A single methionine gives this site its character: it sits on a helix of the target, exposed and greasy, and several binder side chains crowd around it. The target is the ribosomal processing cysteine protease Prp from Eubacteriales, an enzyme that trims a ribosomal protein. The binder is a minibinder, a small protein built of helices. Every structure here was modelled, and every effect on binding was a computed judgement of how well the predicted interface held together; nothing was measured.

The target's sequence: MTKIRFTLKSGQPVSFLMEGHAGAGLSGNDIVCAALSSAAYMAANTITDVMGVRADAAVSDARFSLSLPDDTPREAIQVMEGLRLHFVQLEDQYPASIQLENTEV
The starting binder's sequence: SPKEAFKEYIEKIRLFATESEQAKHIGKPELEYVSSLLSNEGFRELNDEQLEKLVRTFSNAADQLIAAYEAQKKS

This is the structural model for those sequences.
Amino acid sequence: MTKIRFTLKSGQPVSFLMEGHAGAGLSGNDIVCAALSSAAYMAANTITDVMGVRADAAVSDARFSLSLPDDTPREAIQVMEGLRLHFVQLEDQYPASIQLENTEV
Amino acid sequence: SPKEAFKEYIEKIRLFATESEQAKHIGKPELEYVSSLLSNEGFRELNDEQLEKLVRTFSNAADQLIAAYEAQKKS
Repeated sequence: MTKIRFTLKSGQPVSFLMEGHAGAGLSGNDIVCAALSSAAYMAANTITDVMGVRADAAVSDARFSLSLPDDTPREAIQVMEGLRLHFVQLEDQYPASIQLENTEV
Repeated sequence: SPKEAFKEYIEKIRLFATESEQAKHIGKPELEYVSSLLSNEGFRELNDEQLEKLVRTFSNAADQLIAAYEAQKKS
């Protein structure tokens, strides 16, 4: 089970936290975790490396988080929203493997 | 060229999505997300360096995904 929480401000995603066993051992049931991690890395690197946003990214054992600063450009917020919608689609396909939550602050 | 590298990435994921029903359910949504990213207004004016970073990011993600799928098959 991979748990994902997006934090929303005025309906817009400003952070995510992904928790769960993220394929450190390649357990044979990790393809769903790999799909989630692949998309999360694409979004994070696009925002930080390509768009140059100084976001707070952290990766550790079974945890991956990204937090956007208050002055984040609209285009980078849209990358985060695209990621959120992508995870909604994956959750629909793998409802036993993915728990997605959205929390307005 | 970055354009040719994008074509290679797209073909790699498309081919991956034909490997199995599971790979299809992973690969098709990834192609849709990439299409969404490529339609982002912030990407309309990327210089060559930024475009190269984007392609490298996508290619690395695809390589990791395919490697995880192949490792799963071995177990």

That methionine is the target's Met42. In the starting model, the binder's Glu30 and Tyr33 reached it from helix 2, and Thr57, Phe58 and Ala61 from helix 4. Around it the target offered other greasy surface, such as Ile31, Ala35, Val50, Val79 and Leu83, broken up by polar and charged residues: Arg74, Glu75, His86 and Gln93. Each trial below changed the running best, and a change was kept only if the new design was predicted to be better.

The first trial was p.Asn40Gln, in a loop of the binder. The side chain of Asn40 hydrogen-bonded to the backbone of the target's Glu75. According to the structural model, p.Asn40Gln decreased binding to the target, so asparagine stayed. The model could not settle Gln40 in any reliable position. Glutamine carries the same amide on a longer, more flexible chain, which may have made that hydrogen bond harder to keep.

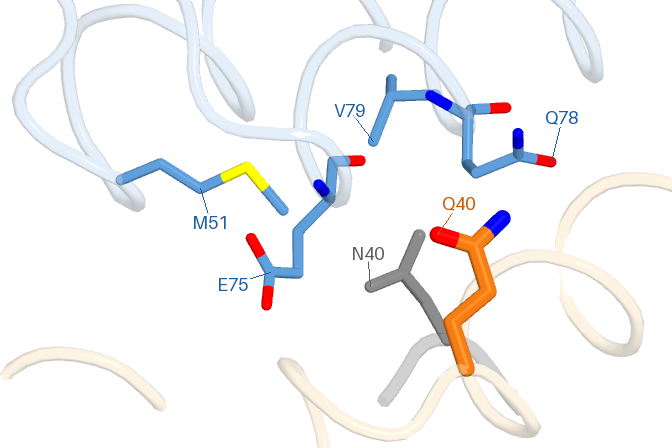
The substitution p.Asn40Gln, with the old side chain in gray, the new one in orange, and the target's Met51, Glu75, Gln78 and Val79 in blue. These views use one predicted model apiece and draw its polar contacts as dashes; a bond that most other predictions lack is treated as absent in the text.

The second trial joined two substitutions, p.Glu41Pro on helix 3 and p.Leu65Met on helix 4. Glu41 formed a salt bridge with the target's Arg74, though it also lay near the like-charged Glu75. Leu65 rested against the target's Ala34 and Ala35. Together, the pair was predicted to weaken binding to the target, and neither was kept. Neither new side chain could be placed reliably. Proline has no charge with which to answer Arg74, a plausible part of the loss, but the trial could not divide the blame between the two.

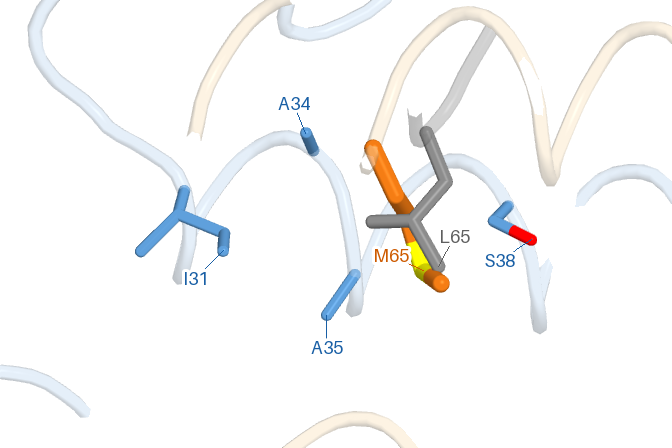
The substitution p.Leu65Met, with the old side chain in gray, the new one in orange, and the target's Ile31, Ala34, Ala35 and Ser38 in blue.

Next came p.Glu30Leu, on helix 2. Glu30 lay against Met42, a charged side chain beside a greasy one. Assuming the binder acquired p.Glu30Leu, the complex with the target was expected to be far more stable, and this became the running best. Leu30 itself made only light contact with Met42 and His86. Elsewhere, Tyr33 gained a hydrogen bond to the backbone of Leu83 and Val34 came to rest on Met42, while Ala61 and Gln72 each lost a hydrogen bond to the target. Removing a charge from greasy surroundings probably helped, although such light contacts do not account for the size of the gain.

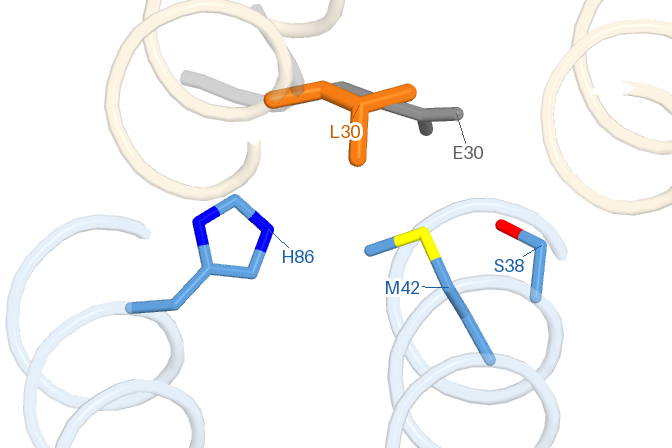
The substitution p.Glu30Leu, with the old side chain in gray, the new one in orange, and the target's Ser38, Met42 and His86 in blue.

The fourth trial was p.Tyr33Trp, also on helix 2. Tyr33 lay against Met42, Gly82, Leu83 and His86, and its side chain hydrogen-bonded to the backbone of Val79 and Leu83. According to the structural model, p.Tyr33Trp left binding to the target about unaffected, and tyrosine was retained. Trp33 kept the greasy contacts and added Ala39 and Ala43, but both hydrogen bonds disappeared. The larger aromatic surface may have roughly paid for the lost polar contacts.

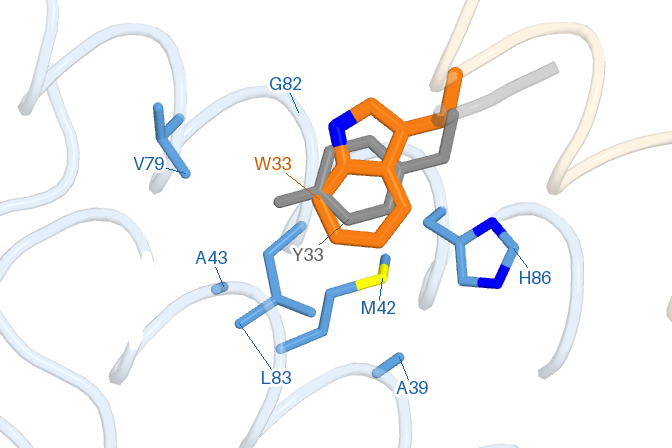
The substitution p.Tyr33Trp in the fourth trial, with the old side chain in gray, the new one in orange, and the target's Ala39, Met42, Ala43, Val79, Gly82, Leu83 and His86 in blue.

Then p.Gln22Phe, near the start of helix 2. Gln22 lay against the target's Ile31. The substitution was predicted to weaken binding to the target, and it was dropped. Phe22 still met Ile31 and also reached Tyr94, so on paper it had more to hold on to. The contacts do not explain this result.

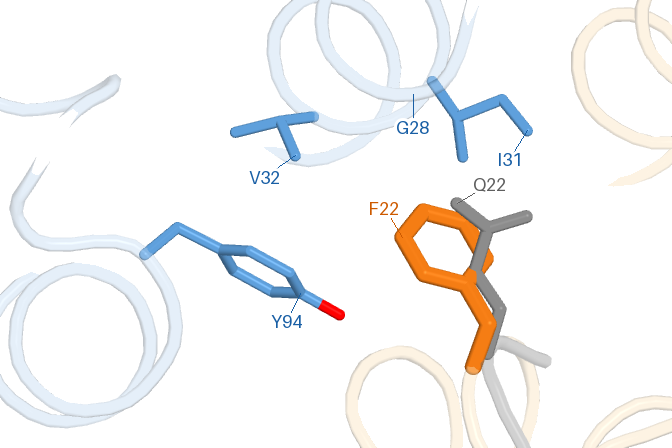
The substitution p.Gln22Phe, with the old side chain in gray, the new one in orange, and the target's Gly28, Ile31, Val32 and Tyr94 in blue.

The sixth trial was p.Gln64Arg, on helix 4, where Gln64 rested against the target's Ser38. Assuming the binder acquired p.Gln64Arg, the complex with the target was expected to be about as stable as before, and the running best stood. Arg64 left Ser38 for Tyr41, while Leu54 picked up a contact with Thr46. One modest contact seems to have been traded for another, with no acidic partner in reach to reward the new positive charge.

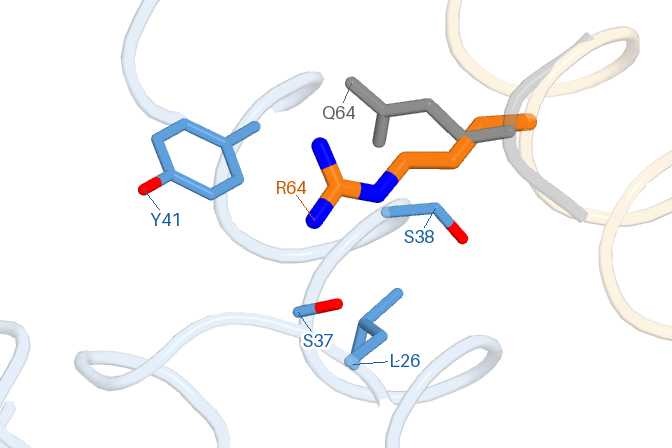
The substitution p.Gln64Arg, with the old side chain in gray, the new one in orange, and the target's Leu26, Ser37, Ser38 and Tyr41 in blue.

Position 41 returned with p.Glu41Tyr. In the running best, Glu41 no longer showed its salt bridge with Arg74 and only grazed Glu75. According to the structural model, p.Glu41Tyr decreased binding to the target, so glutamate stayed. Tyr41 did find greasy partners in Met51 and Val79. Meanwhile, the binder's Phe43 lost its contacts with Thr46 and Met51, and Asn40 lost its hydrogen bond to the backbone of Glu75. The bulky newcomer probably gained its place at its neighbors' expense.

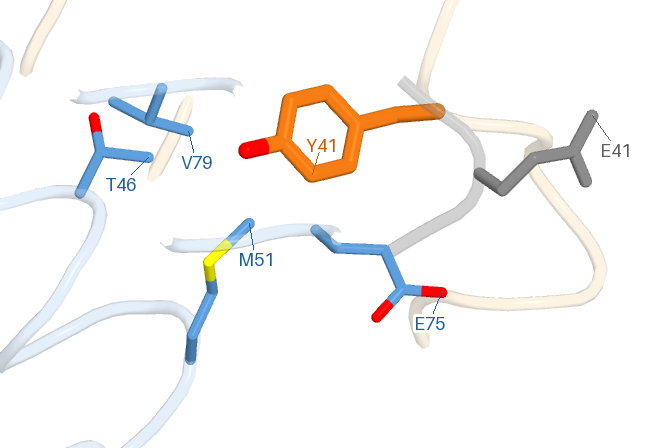
The substitution p.Glu41Tyr, with the old side chain in gray, the new one in orange, and the target's Thr46, Met51, Glu75 and Val79 in blue.

The eighth trial was p.Thr57Asn, in the middle of helix 4. Thr57 lay against the target's Met42 and Asn45. The substitution was predicted to strengthen binding to the target, plainly enough to become the running best. Asn57 kept its contact with Asn45, gave up the one with Met42, and formed a hydrogen bond with Thr46. An amide can both give and accept hydrogen bonds, which likely suited this polar patch beside the methionine.

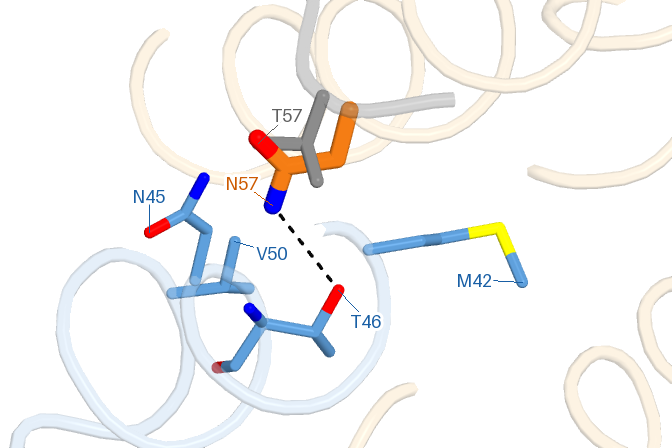
The substitution p.Thr57Asn, with the old side chain in gray, the new one in orange, and the target's Met42, Asn45, Thr46 and Val50 in blue.

Next was p.His25Phe, on helix 2. His25 lay against the target's Gln93. Assuming the binder acquired p.His25Phe, the complex with the target was expected to be far less stable, and histidine was kept. Phe25 rested against the same Gln93. Farther off, Tyr33 lost its hydrogen bond to the backbone of Leu83, and Asn57 lost its contact with Asn45. Those losses fit the direction of the result, but nothing at position 25 itself explains so large a drop.

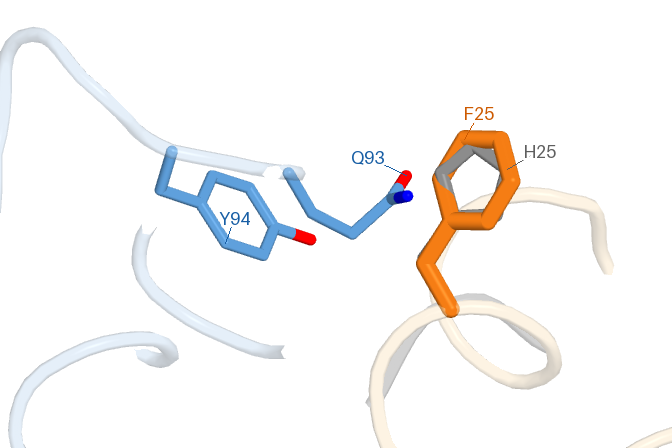
The substitution p.His25Phe in the ninth trial, with the old side chain in gray, the new one in orange, and the target's Gln93 and Tyr94 in blue.

The tenth trial combined p.Pro29Leu on helix 2 with p.Asn40Ser in the loop. Pro29 lay against the target's Leu90, and its backbone hydrogen-bonded to His86. Asn40 again held the backbone of Glu75 with its side chain. According to the structural model, the pair increased binding to the target, and both substitutions were carried forward. Leu29 rested against Gln89 and Leu90, whereas Ser40 merely grazed Gln78. Asn57 also gained a hydrogen bond to the backbone of Met42, while Glu32 and Gln64 each lost one to the target. Leucine's greasy side chain is a reasonable match for Leu90, but the credit belongs to the pair.

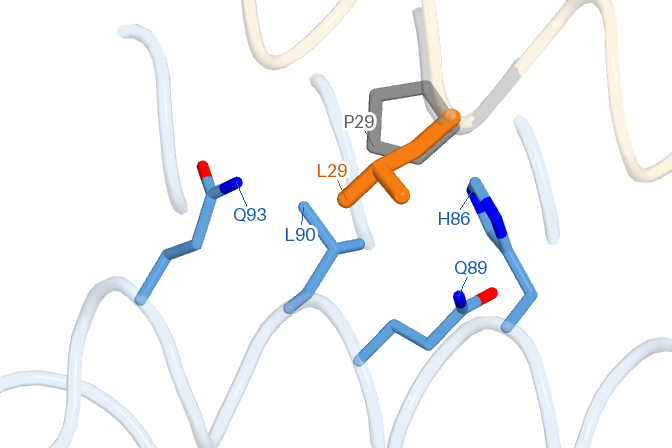
The substitution p.Pro29Leu, with the old side chain in gray, the new one in orange, and the target's His86, Gln89, Leu90 and Gln93 in blue.

Another pair followed: p.Gln22Pro and p.Tyr33Trp. Gln22 now touched both Ile31 and Tyr94, and Tyr33 held its greasy contacts and its two hydrogen bonds to the target's backbone. Together they were predicted to weaken binding to the target, and neither was kept. Pro22 hardly met Ile31 or Tyr94. Trp33 reached Ala39 and Ala43 but lost both hydrogen bonds, and Val34 came away from Met42. Lost contact at both positions may have contributed, in proportions this trial could not show.

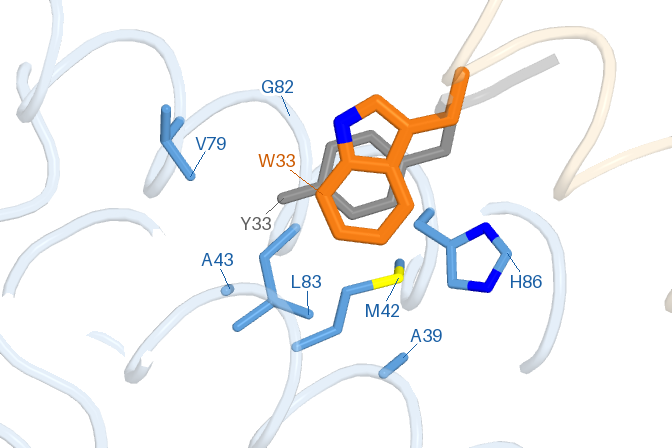
The substitution p.Tyr33Trp in the eleventh trial, with the old side chain in gray, the new one in orange, and the target's Ala39, Met42, Ala43, Val79, Gly82, Leu83 and His86 in blue.

The twelfth trial paired p.Tyr33Trp with p.Val55Gly, on helix 4. Tyr33 had the contacts just described; Val55 had no lasting contact with the target. Assuming the binder acquired both, the complex with the target was expected to be far less stable, and the running best stood. Trp33 again lost the hydrogen bonds. Val34 lost Met42, Leu37 lost Val79 and Phe43 lost Thr46. Since glycine makes a helix more flexible, p.Val55Gly may have harmed the binder's own frame, though the pair cannot prove it.

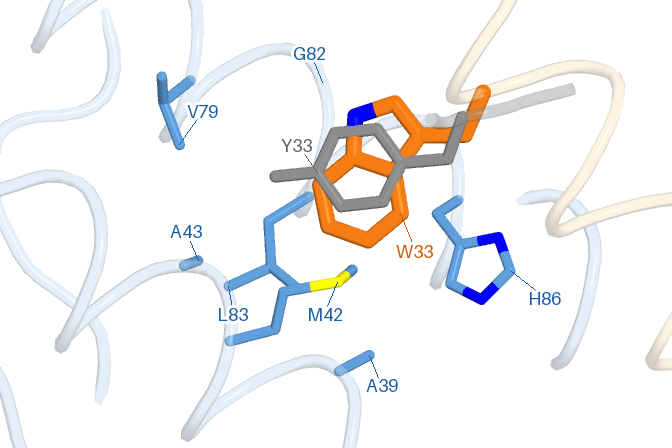
The substitution p.Tyr33Trp in the twelfth trial, with the old side chain in gray, the new one in orange, and the target's Ala39, Met42, Ala43, Val79, Gly82, Leu83 and His86 in blue.

Then p.Tyr33Trp was tried alone on this running best, where Tyr33 still combined greasy contacts with hydrogen bonds to the backbone of Val79 and Leu83. According to the structural model, p.Tyr33Trp decreased binding to the target, and tyrosine stayed. Trp33 again gained Ala39 and Ala43 and lost both hydrogen bonds. That loss is the likely cost, yet the same exchange had looked about neutral in the fourth trial, so the penalty seems to depend on the rest of the design.

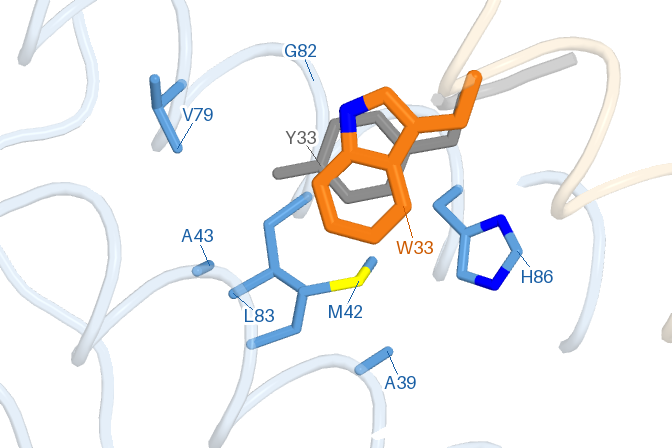
The substitution p.Tyr33Trp in the thirteenth trial, with the old side chain in gray, the new one in orange, and the target's Ala39, Met42, Ala43, Val79, Gly82, Leu83 and His86 in blue.

The fourteenth trial joined p.Tyr33Phe with p.Leu46Arg, the latter in a loop. Tyr33 was as before, and Leu46 lay against the target's Val50. The pair was predicted to leave binding to the target about unchanged, and neither was adopted. Phe33 kept all of tyrosine's greasy contacts but, without a hydroxyl, neither hydrogen bond. Arg46 found no lasting partner, and Gln50 lost its hydrogen bond to the backbone of Val50. The contacts alone would have suggested a loss, and they do not explain why none was predicted.

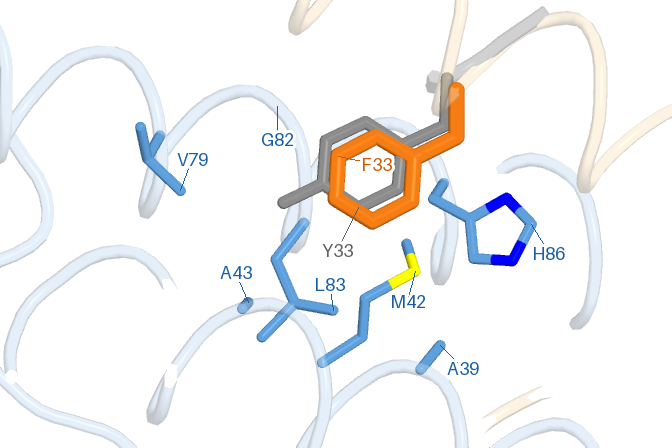
The substitution p.Tyr33Phe, with the old side chain in gray, the new one in orange, and the target's Ala39, Met42, Ala43, Val79, Gly82, Leu83 and His86 in blue.

Position 25 came back with p.His25Phe, now on the improved design, where His25 only grazed Gln93 and Tyr94. Assuming the binder acquired p.His25Phe, the complex with the target was expected to be about as stable as before, so histidine remained. Phe25 lay more firmly against both residues, and Leu29 gained a contact with His86. The large penalty of the ninth trial had gone, and the contacts do not say why these gains brought no benefit.

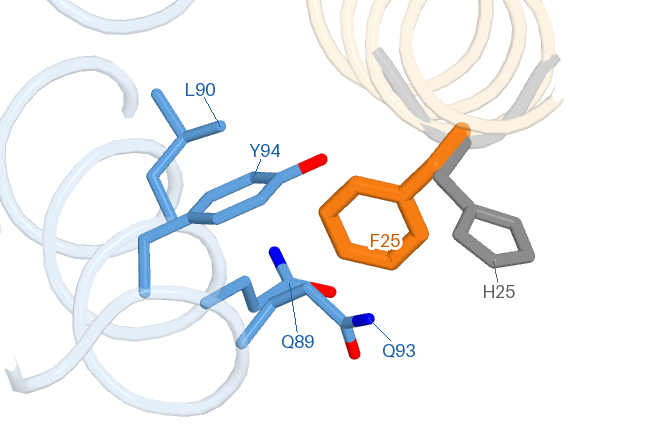
The substitution p.His25Phe in the fifteenth trial, with the old side chain in gray, the new one in orange, and the target's Gln89, Leu90, Gln93 and Tyr94 in blue.

The sixteenth trial combined p.Gln22Tyr and p.Leu37Met, both on helix 2. Gln22 lay against Ile31 and Tyr94, and Leu37 against Val79. According to the structural model, the pair decreased binding to the target, and both were dropped. Tyr22 added a contact with Val32, and Met37 kept Val79. On helix 4, however, Ala61 lost Ser38 and Leu65 lost Ile31. Those lost contacts may be part of the cost, but the two substitutions cannot be separated.

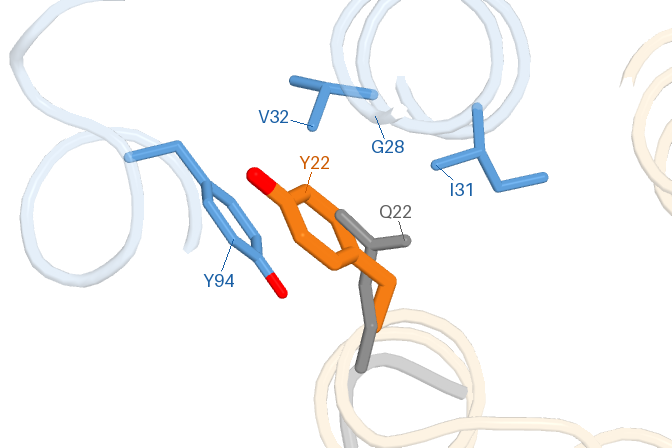
The substitution p.Gln22Tyr, with the old side chain in gray, the new one in orange, and the target's Gly28, Ile31, Val32 and Tyr94 in blue.

The seventeenth trial was p.Leu29Val, where Leu29 lay against the target's Gln89 and Leu90. The substitution was predicted to weaken binding to the target, and leucine stayed. Val29 kept both partners and added His86, and Gln72 gained a hydrogen bond to the backbone of Asp30, while Ala61 lost Ser38. Valine is the smaller side chain and may have filled the space less well, though the listed contacts hardly show it.

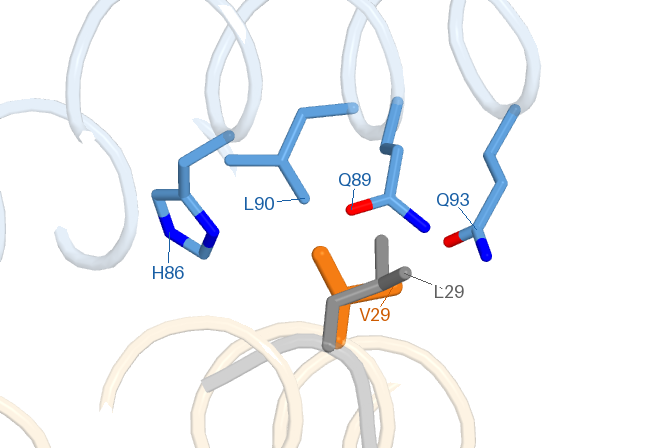
The substitution p.Leu29Val, with the old side chain in gray, the new one in orange, and the target's His86, Gln89, Leu90 and Gln93 in blue.

That was the last trial. The overall best was the design from the tenth, carrying p.Glu30Leu, p.Thr57Asn, p.Pro29Leu and p.Asn40Ser, and it was predicted to bind far better than the start.

The final binder's sequence: SPKEAFKEYIEKIRLFATESEQAKHIGKLLLEYVSSLLSSEGFRELNDEQLEKLVRNFSNAADQLIAAYEAQKKS

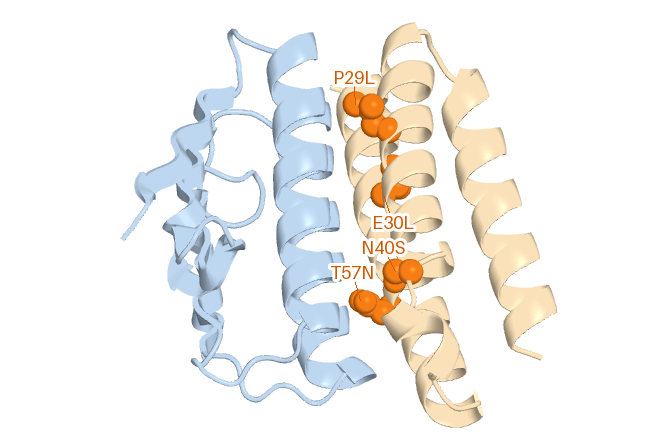
The whole final complex, with the target in pale blue, the binder in pale orange, and the side chains that differ from the start shown as orange spheres.

So what does this target want from a binder? Around Met42, the predictions favor greasy side chains with a few well-placed polar ones. Position 30 favored leucine over glutamate, by a wide margin. Position 33 suits an aromatic residue, and tyrosine is the safest choice: tryptophan alone went from neutral to harmful as the design changed, while phenylalanine was tested only alongside another substitution. Position 57 favored asparagine, which can hydrogen-bond near Thr46.

At the edges, position 29 favored leucine over valine against Gln89 and Leu90; leucine's advantage over proline was seen only together with serine at 40. Position 40 did not favor glutamine. Position 22 is best left as glutamine, since phenylalanine alone, and proline and tyrosine in pairs, all came with predicted losses. Position 41 is best left as glutamate, facing Arg74: tyrosine was unfavorable, as was proline in a pair. Phenylalanine at 25 brought no gain in either setting, and arginine at 64 made little difference.

Above all, the predictions advise against counting contacts. Larger side chains often touched more of the target and still fared no better, sometimes while their neighbors lost their hold.